Target, a DUF1491 family protein: MTRLVTEFWVHAYIKRLELQNISAYVIAHGDNTAGAVLVKVATLDGQARLMHRSYDLQNGDLSWNELSSGIESDVDALIAKQRSFDPDLWVIEVESSSGKHLLGKD

Starting nanobody, numbered sequentially along the chain: ELQLVESGGGLVQAGGSLTVSCAASGRAISSFAMAWSRQAPGKERELVAGISVRGNTRYADTVKGRFTISRDNAKNTLYLQMNSLKPEDTAMYYCAASAGFLTDTPSVYPYWGQGTQVTVSG

Predicted structure:
């Protein structure tokens, strides 16, 4: 993430999802250069996961990890709260019934 | 490995002022969202103030207008200036860093200091 400006990464990510026929939208536009990115994965059954990039405390690697999951409206409330704390934050919604999200290594 | 060490805590009378500092080593703080949290006895940690990578600041409603967060990237140090202190501000104050974004969710912050005690009497 820190090697690419955030705007470019976001557009490339959405394009990769699109090529796999996975719908994705920017639901909060953050800072183009250095904004952090949250990814909401809506599984279309009233459930969602919220993903963020963080360090693993055991090994220090950056990876995508789940910040929260559960009822979609609860995840949406958490997103609204996070946006209020960090206005530079990007939020992408991924609509994927299988839960496929193409984050990280695969 | 970013390491954070708080200092500057102490005993102060109500209405007084105090600055606490968080010295960072191992990594530059310019790449992190940084926050001050506090924990009073028997209570959960509460985000008090935060500063994003870009420099946007946030404050808990209970301290807004009285506390100021700042950082000096050249000195690799985060500050919290506390004015008009109240007994309710008595707590252990912790410095925290996140590699991505500012949040009130403590589990998102992998880096924490050991804390510095602020006690407001009166």
């Amino acid at each position: 993430m820190t090697r690419l400006v955030t705007e470019f990464w976001v557009h490339a990510y959405i394009k990769r999802l699109e090529l796999q026929n996975i719908s994705a939208y920017v639901i909060a536009h953050g800072d183009n250069t250095a904004g952090a990115v949250l990814v909401k994965v809506a599984t279309l059954d009233g459930q969602a996961r919220l993903m963020h990039r963080s360090y693993d405390l055991q090994n220090g690697d950056l990876s995508w990890n789940e910040l929260s999951s559960g009822i979609e409206s609860d995840v949406d409330a958490l997103i609204a709260k996070q946006r209020s704390f960090d206005p530079d934050l990007w939020v992408i919604e991924v609509e994927s019934s299988s839960g496929k999200h193409l984050l990280g290594k695969d | 490995e970013l390491q954070l060490v708080e200092s500057g805590g102490g005993l102060v009378q109500a209405g007084g002022s105090l600055t606490v500092s968080c010295a960072a080593s191992g990594r530059a703080i310019s790449s992190f969202a940084m926050a001050w949290s506090r924990q009073a006895p028997g209570k959960e940690r509460e985000l008090v103030a935060g500063i994003s990578v870009r420099g946007n600041t946030r404050y808990a409603d209970t301290v807004k207008g009285r506390f100021t967060i700042s950082r000096d990237n050249a000195k690799n140090t985060l500050y919290l200036q506390m004015n008009s202190l109240k007994p309710e501000d008595t707590a252990m104050y912790y410095c925290a860093a996140s590699a991505g974004f500012l949040t009130d969710t403590p589990s998102v912050y992998p880096y924490w200091g050991q804390g510095t005690q602020v006690t407001v009497s009166g």

All structures and binding effects here are predictions from modelled interfaces, not measurements.

## T103I

What happens when isoleucine replaces Thr103 in the binder's CDR3?

T103I is predicted to be deleterious, so the starting design remains the parent. Thr103 hydrogen-bonds to target Gln82, whereas the mutant cannot be placed reliably. Isoleucine keeps the branched shape but lacks the hydroxyl, which is probably what matters.

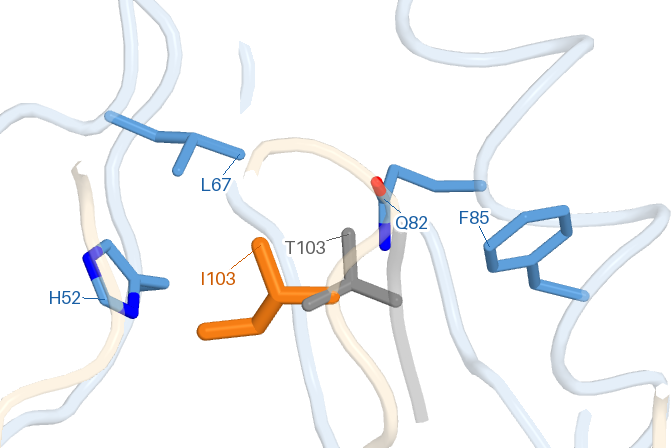
T103I near target Gln82 and Phe85, with the old side chain gray, the new one orange and target residues blue. These views use one predicted model apiece and draw its polar contacts as dashes; the discussion ignores those that don't recur across predictions.

## P110D

How does aspartate compare with proline at CDR3 position 110?

P110D is expected to help, and the mutant becomes the parent. Pro110 rests against target Leu57. Asp110 instead lies against target Ser54 and Tyr55 and hydrogen-bonds to the Tyr55 backbone. This polar link to a strand may explain the gain.

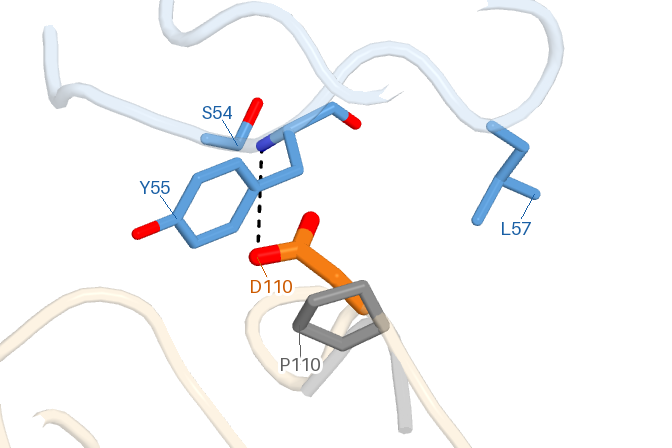
P110D with target Ser54, Tyr55 and Leu57.

## T103Y+Y111S

What if CDR3 gains a tyrosine at 103 and trades the one at 111 for serine?

T103Y+Y111S is far inferior by the score and is dropped. In the parent, Thr103 bonds to target Gln82 and Tyr111 lies against target Tyr55; the mutant has no trustworthy docked arrangement. Crowding at 103, loss of the ring at 111, or both could be responsible.

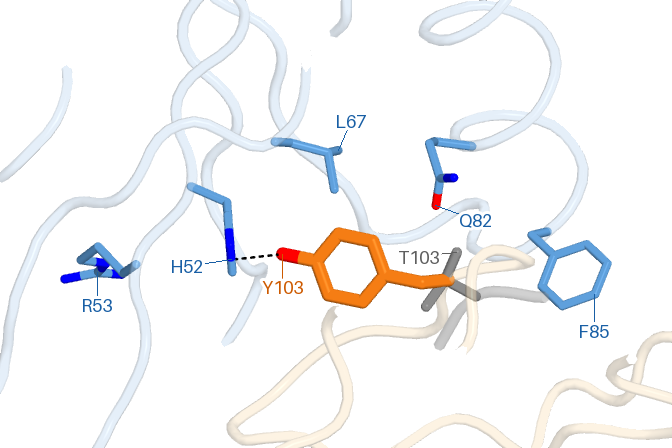
T103Y near target His52, Leu67, Gln82 and Phe85.

## G100M

What does a methionine side chain do in place of CDR3 Gly100?

G100M is expected to hurt, so glycine stays. Gly100 only grazes target Ala36 and Asp86, and with methionine the binding geometry becomes uncertain. The loop may need glycine's small size or backbone freedom.

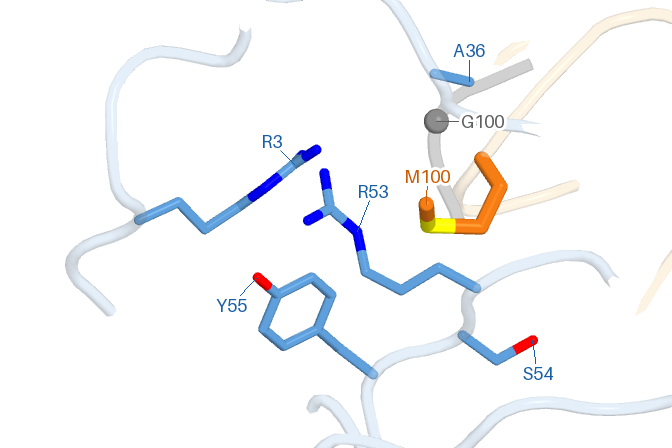
G100M near target Arg3, Ala36 and Tyr55.

## A99V+D110M

How does CDR3 respond to valine at 99 and methionine at 110?

A99V+D110M is expected to be a weaker binder and is set aside. Ala99 and Asp110 both touch target Tyr55 in the parent, but the mutant's placement is unreliable. Methionine's side chain probably cannot replace aspartate's hydrogen bond, and valine adds bulk, though their effects cannot be separated.

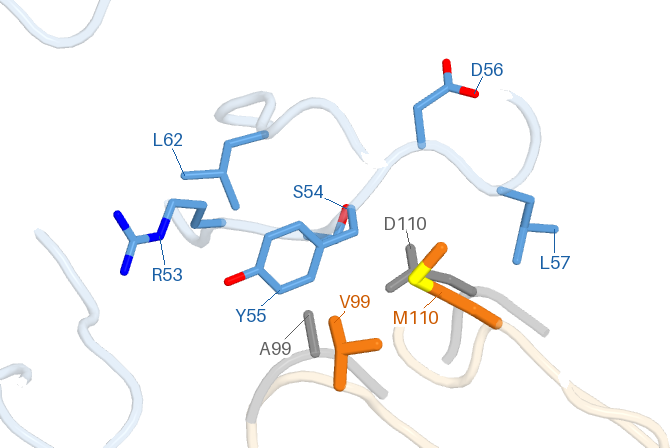
A99V+D110M beside target Ser54, Tyr55 and Leu57.

## F101L

What follows from exchanging the ring of CDR3 Phe101 for leucine?

F101L is predicted to be beneficial and is carried forward. Phe101 contacts target Ala36, Leu38, His52 and Leu89. Leu101 keeps only Ala36, while binder Arg58 gains contact with target Pro87. The contacts do not readily explain the improvement, though a smaller hydrophobic group may fit with less strain.

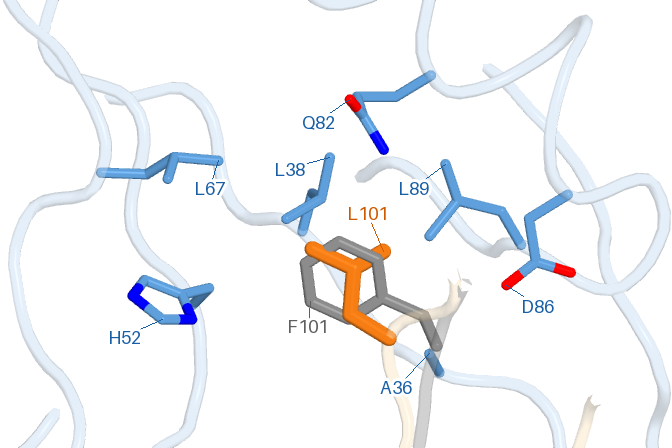
F101L among target Ala36, Leu38, His52 and Leu89.

## F32W

How does tryptophan fare in place of CDR1 Phe32?

F32W is inferior by the score, and phenylalanine is retained. Either ring rests on target Tyr55. Binder Leu101 picks up target Leu38 and His52, but Ala99 leaves target Tyr55 and Leu102 loses its backbone hydrogen bond to target Asp86. The larger ring may displace CDR3.

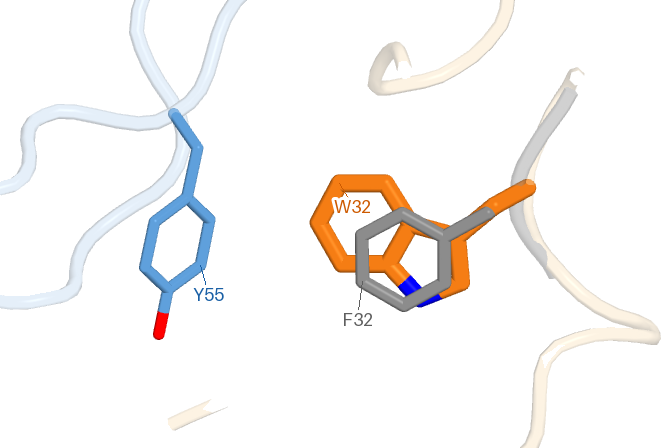
F32W beside target Tyr55.

## L101V

What if position 101 shrinks again, to valine?

L101V is expected to hurt, so leucine stays. Both residues touch target Ala36, but binder Arg58 and Val108 lose their respective contacts with target Pro87 and His52. Leucine outranks both phenylalanine and valine, suggesting a preference for intermediate size.

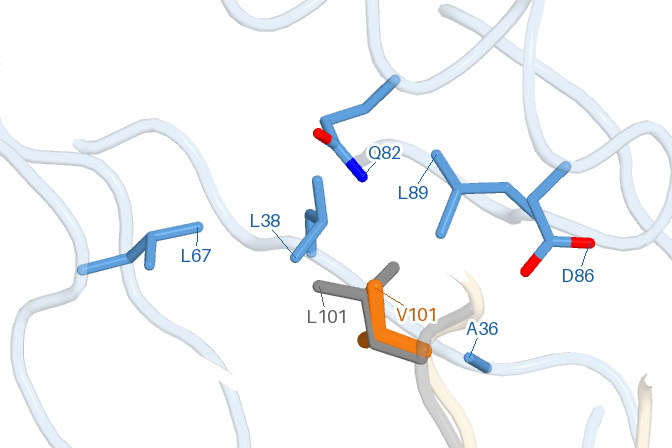
L101V near target Ala36, Leu38 and Leu89.

## R54S+R58L

What happens when CDR2 Arg54 and Arg58 become serine and leucine?

R54S+R58L is expected to be a stronger binder and becomes the parent. Arg54 forms a salt bridge with target Asp31 and touches Ala34 and Asp88; the serine instead hydrogen-bonds to Asp88. Leu58 stays against target Phe85, giving up arginine's bond to that backbone and its contact with Pro87.

Elsewhere, binder Asn56 gains a hydrogen bond to target Asp86, and the Leu102 backbone gains one to target Gln82. Leu101 shifts from target Ala36 to Leu38, while binder Leu47 and Leu102 leave Phe85. Shorter side chains may let the loops settle differently, but neither mutation can be credited alone.

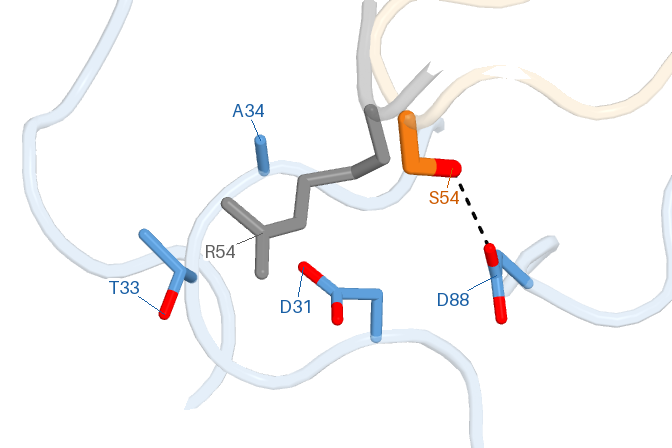
R54S with target Asp31, Ala34 and Asp88.

## S31T+P106L

What is the effect of threonine at CDR1 position 31 with leucine at CDR3 position 106?

S31T+P106L is superior by the score, and both mutations are kept. Neither original residue touches the target consistently, nor does Leu106, and Thr31 only brushes target Arg3. Binder Val108 gains contact with target His52, hinting at an indirect effect on loop shape, but the cause is unclear.

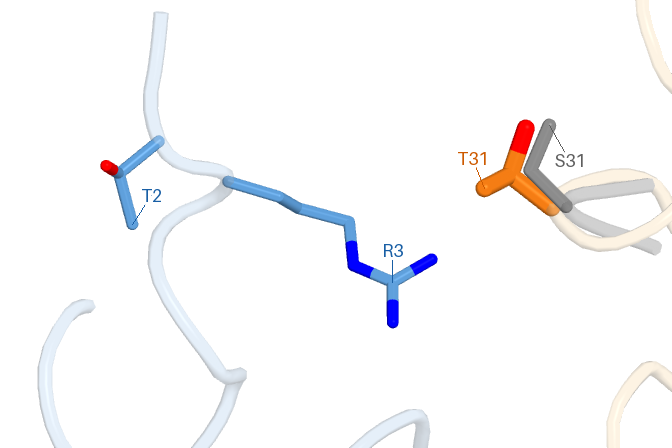
S31T near target Thr2 and Arg3.

## V53F

How does phenylalanine compare with valine at CDR2 position 53?

V53F is predicted to be roughly neutral, leaving the parent unchanged. Val53 scarcely reaches target Ala34, whereas Phe53 lies against Asp31, Ala34 and Gly35. Extra contact with this part of the target apparently offers little net benefit.

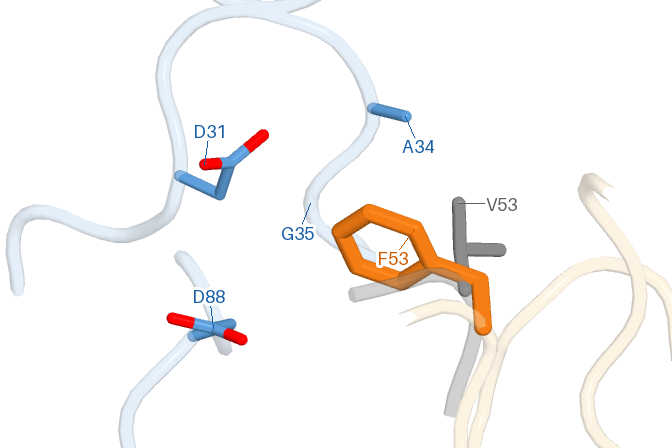
V53F beside target Asp31, Ala34 and Gly35.

## A99F

What does phenylalanine do in place of CDR3 Ala99?

A99F is predicted to be deleterious and is not kept. Ala99 sits against target Arg53, Ser54 and Tyr55. Phe99 loses Ser54 but adds target Arg3 and Leu62, and the binder's Thr31 backbone hydrogen-bonds to Arg3. Despite these additions, a methyl group seems better suited to a close approach to the strand.

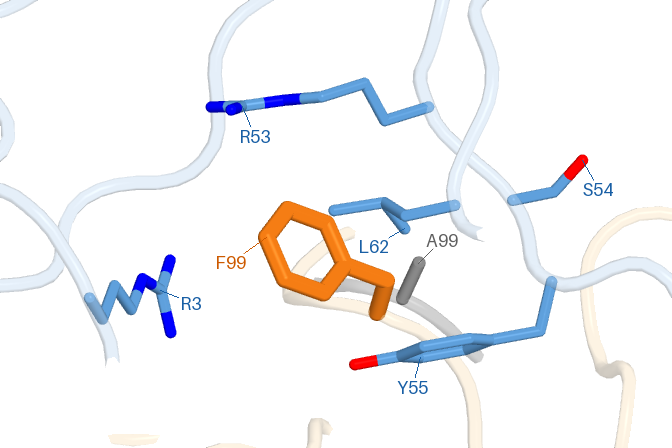
A99F among target Arg3, Arg53, Tyr55 and Leu62.

## S52E+T105A

What if CDR2 Ser52 becomes glutamate and CDR3 Thr105 becomes alanine?

S52E+T105A is expected to be a much weaker binder, so the parent stands. Ser52 lightly touches target Asp86 and Thr105 rests on target Leu67; the mutant yields no dependable arrangement. Glutamate may be repelled by Asp86, and alanine may be too short to reach Leu67.

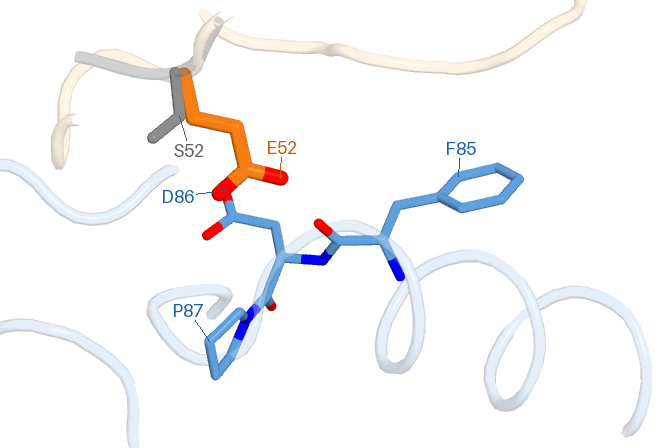
S52E laid onto the parent's pose, near target Phe85, Asp86 and Pro87.

## V108Y

How does tyrosine perform in place of CDR3 Val108?

V108Y is expected to hurt badly, and valine stays. Val108 contacts target His52, whereas Tyr108 lies against target Leu67 and hydrogen-bonds to its backbone. Binder Leu101 and Leu102 gain contacts with target Leu67 and Asp86, respectively, but Ala99 loses target Arg53. The ring may push CDR3 out of its preferred position.

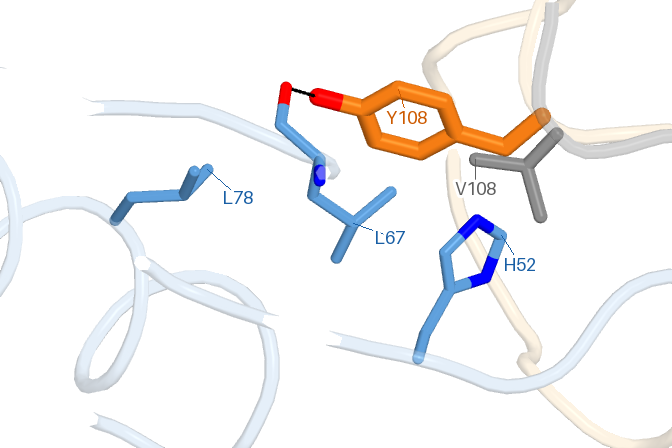
V108Y with target His52, Leu67 and Leu78.

## G100Y+T105I

What comes of placing tyrosine at 100 and isoleucine at 105 in CDR3?

G100Y+T105I is far inferior by the score and is discarded. Gly100 just grazes target Ala36, while Tyr100 contacts Arg3, Ala36 and Leu62. Ile105 keeps threonine's contact with target Leu67, and binder Ala99 again loses target Arg53. Trouble from bulk at 100 would agree with G100M, although isoleucine may contribute.

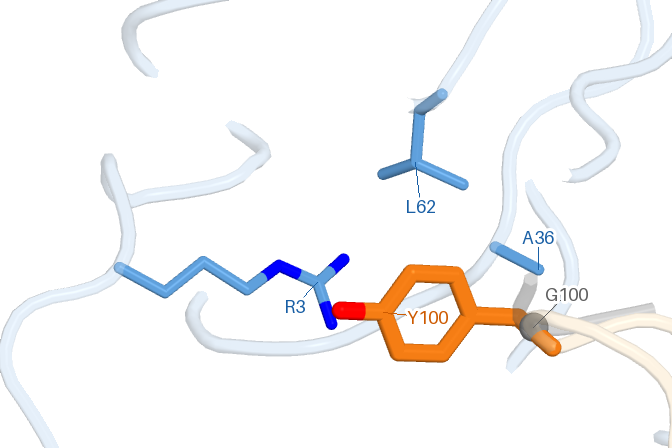
G100Y among target Arg3, Ala36 and Leu62.

## F32L+V108Q

What happens with leucine at CDR1 position 32 and glutamine at CDR3 position 108?

F32L+V108Q is predicted to be strongly deleterious and is not adopted. Residue 32 moves from target Tyr55 to Leu57. Gln108 replaces valine's nonpolar contact with target His52 by a hydrogen bond and touches Leu67. Binder Arg27 switches its hydrogen bond from target Tyr55 to the Leu57 backbone, and Ala99 trades target Arg53 and Ser54 for Leu57. The binder seems to slide along the strand, which either mutation could cause.

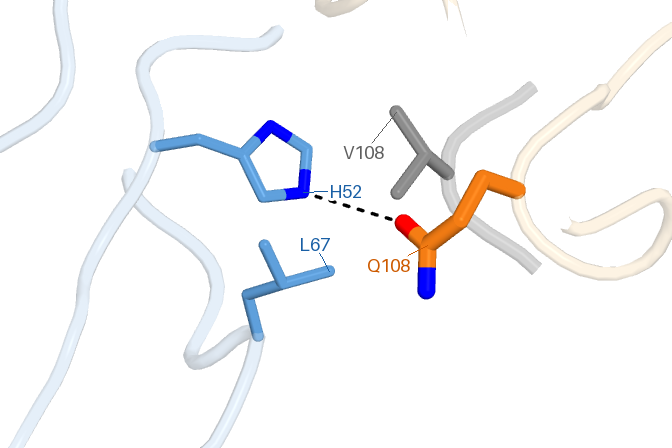
V108Q beside target His52 and Leu67.

## What the target favors

The best design carries S31T+R54S+R58L+F101L+P106L+D110 in place of Pro110, has a confidently modelled interface, and is predicted to be far superior to the start: ELQLVESGGGLVQAGGSLTVSCAASGRAISTFAMAWSRQAPGKERELVAGISVSGNTLYADTVKGRFTISRDNAKNTLYLQMNSLKPEDTAMYYCAASAGLLTDTLSVYDYWGQGTQVTVSG

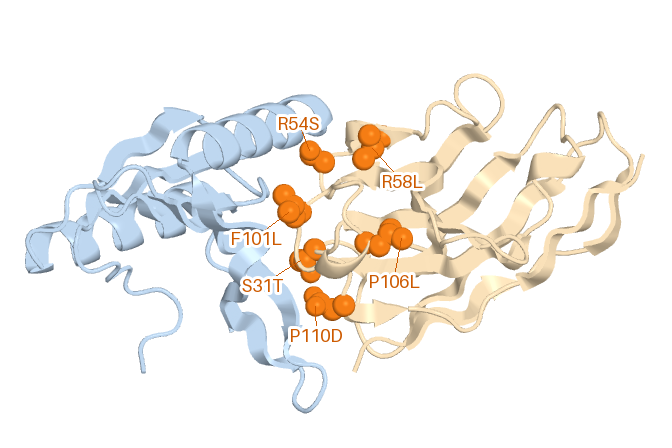
The final complex, with the target pale blue, the binder pale orange and side chains that differ from the start as orange spheres.

The modelled interface surrounds target Tyr55 with binder Arg27, Phe32, Ala99, Asp110 and Tyr111. Here the predictions favor phenylalanine at 32, a small residue at 99 and an aspartate at 110 that bonds to the target backbone. Near target Leu38 and His52, they favor moderately sized aliphatic groups, leucine at 101 and valine at 108.

Along the target helix, binder Thr103 and the Leu102 backbone hydrogen-bond to Gln82, Asp104 pairs with Lys81, and Leu58 rests on Phe85. The acidic target loop bearing Asp86 and Asp88 is met by small, neutral hydrogen-bond donors, binder Ser54 and Asn56.

The predictions disfavor added bulk at binder positions 99, 100 and 108, replacement of Thr103, and possibly negative charge at 52. Overall, they favor side chains that fit the available space over larger ones that merely touch more of the target.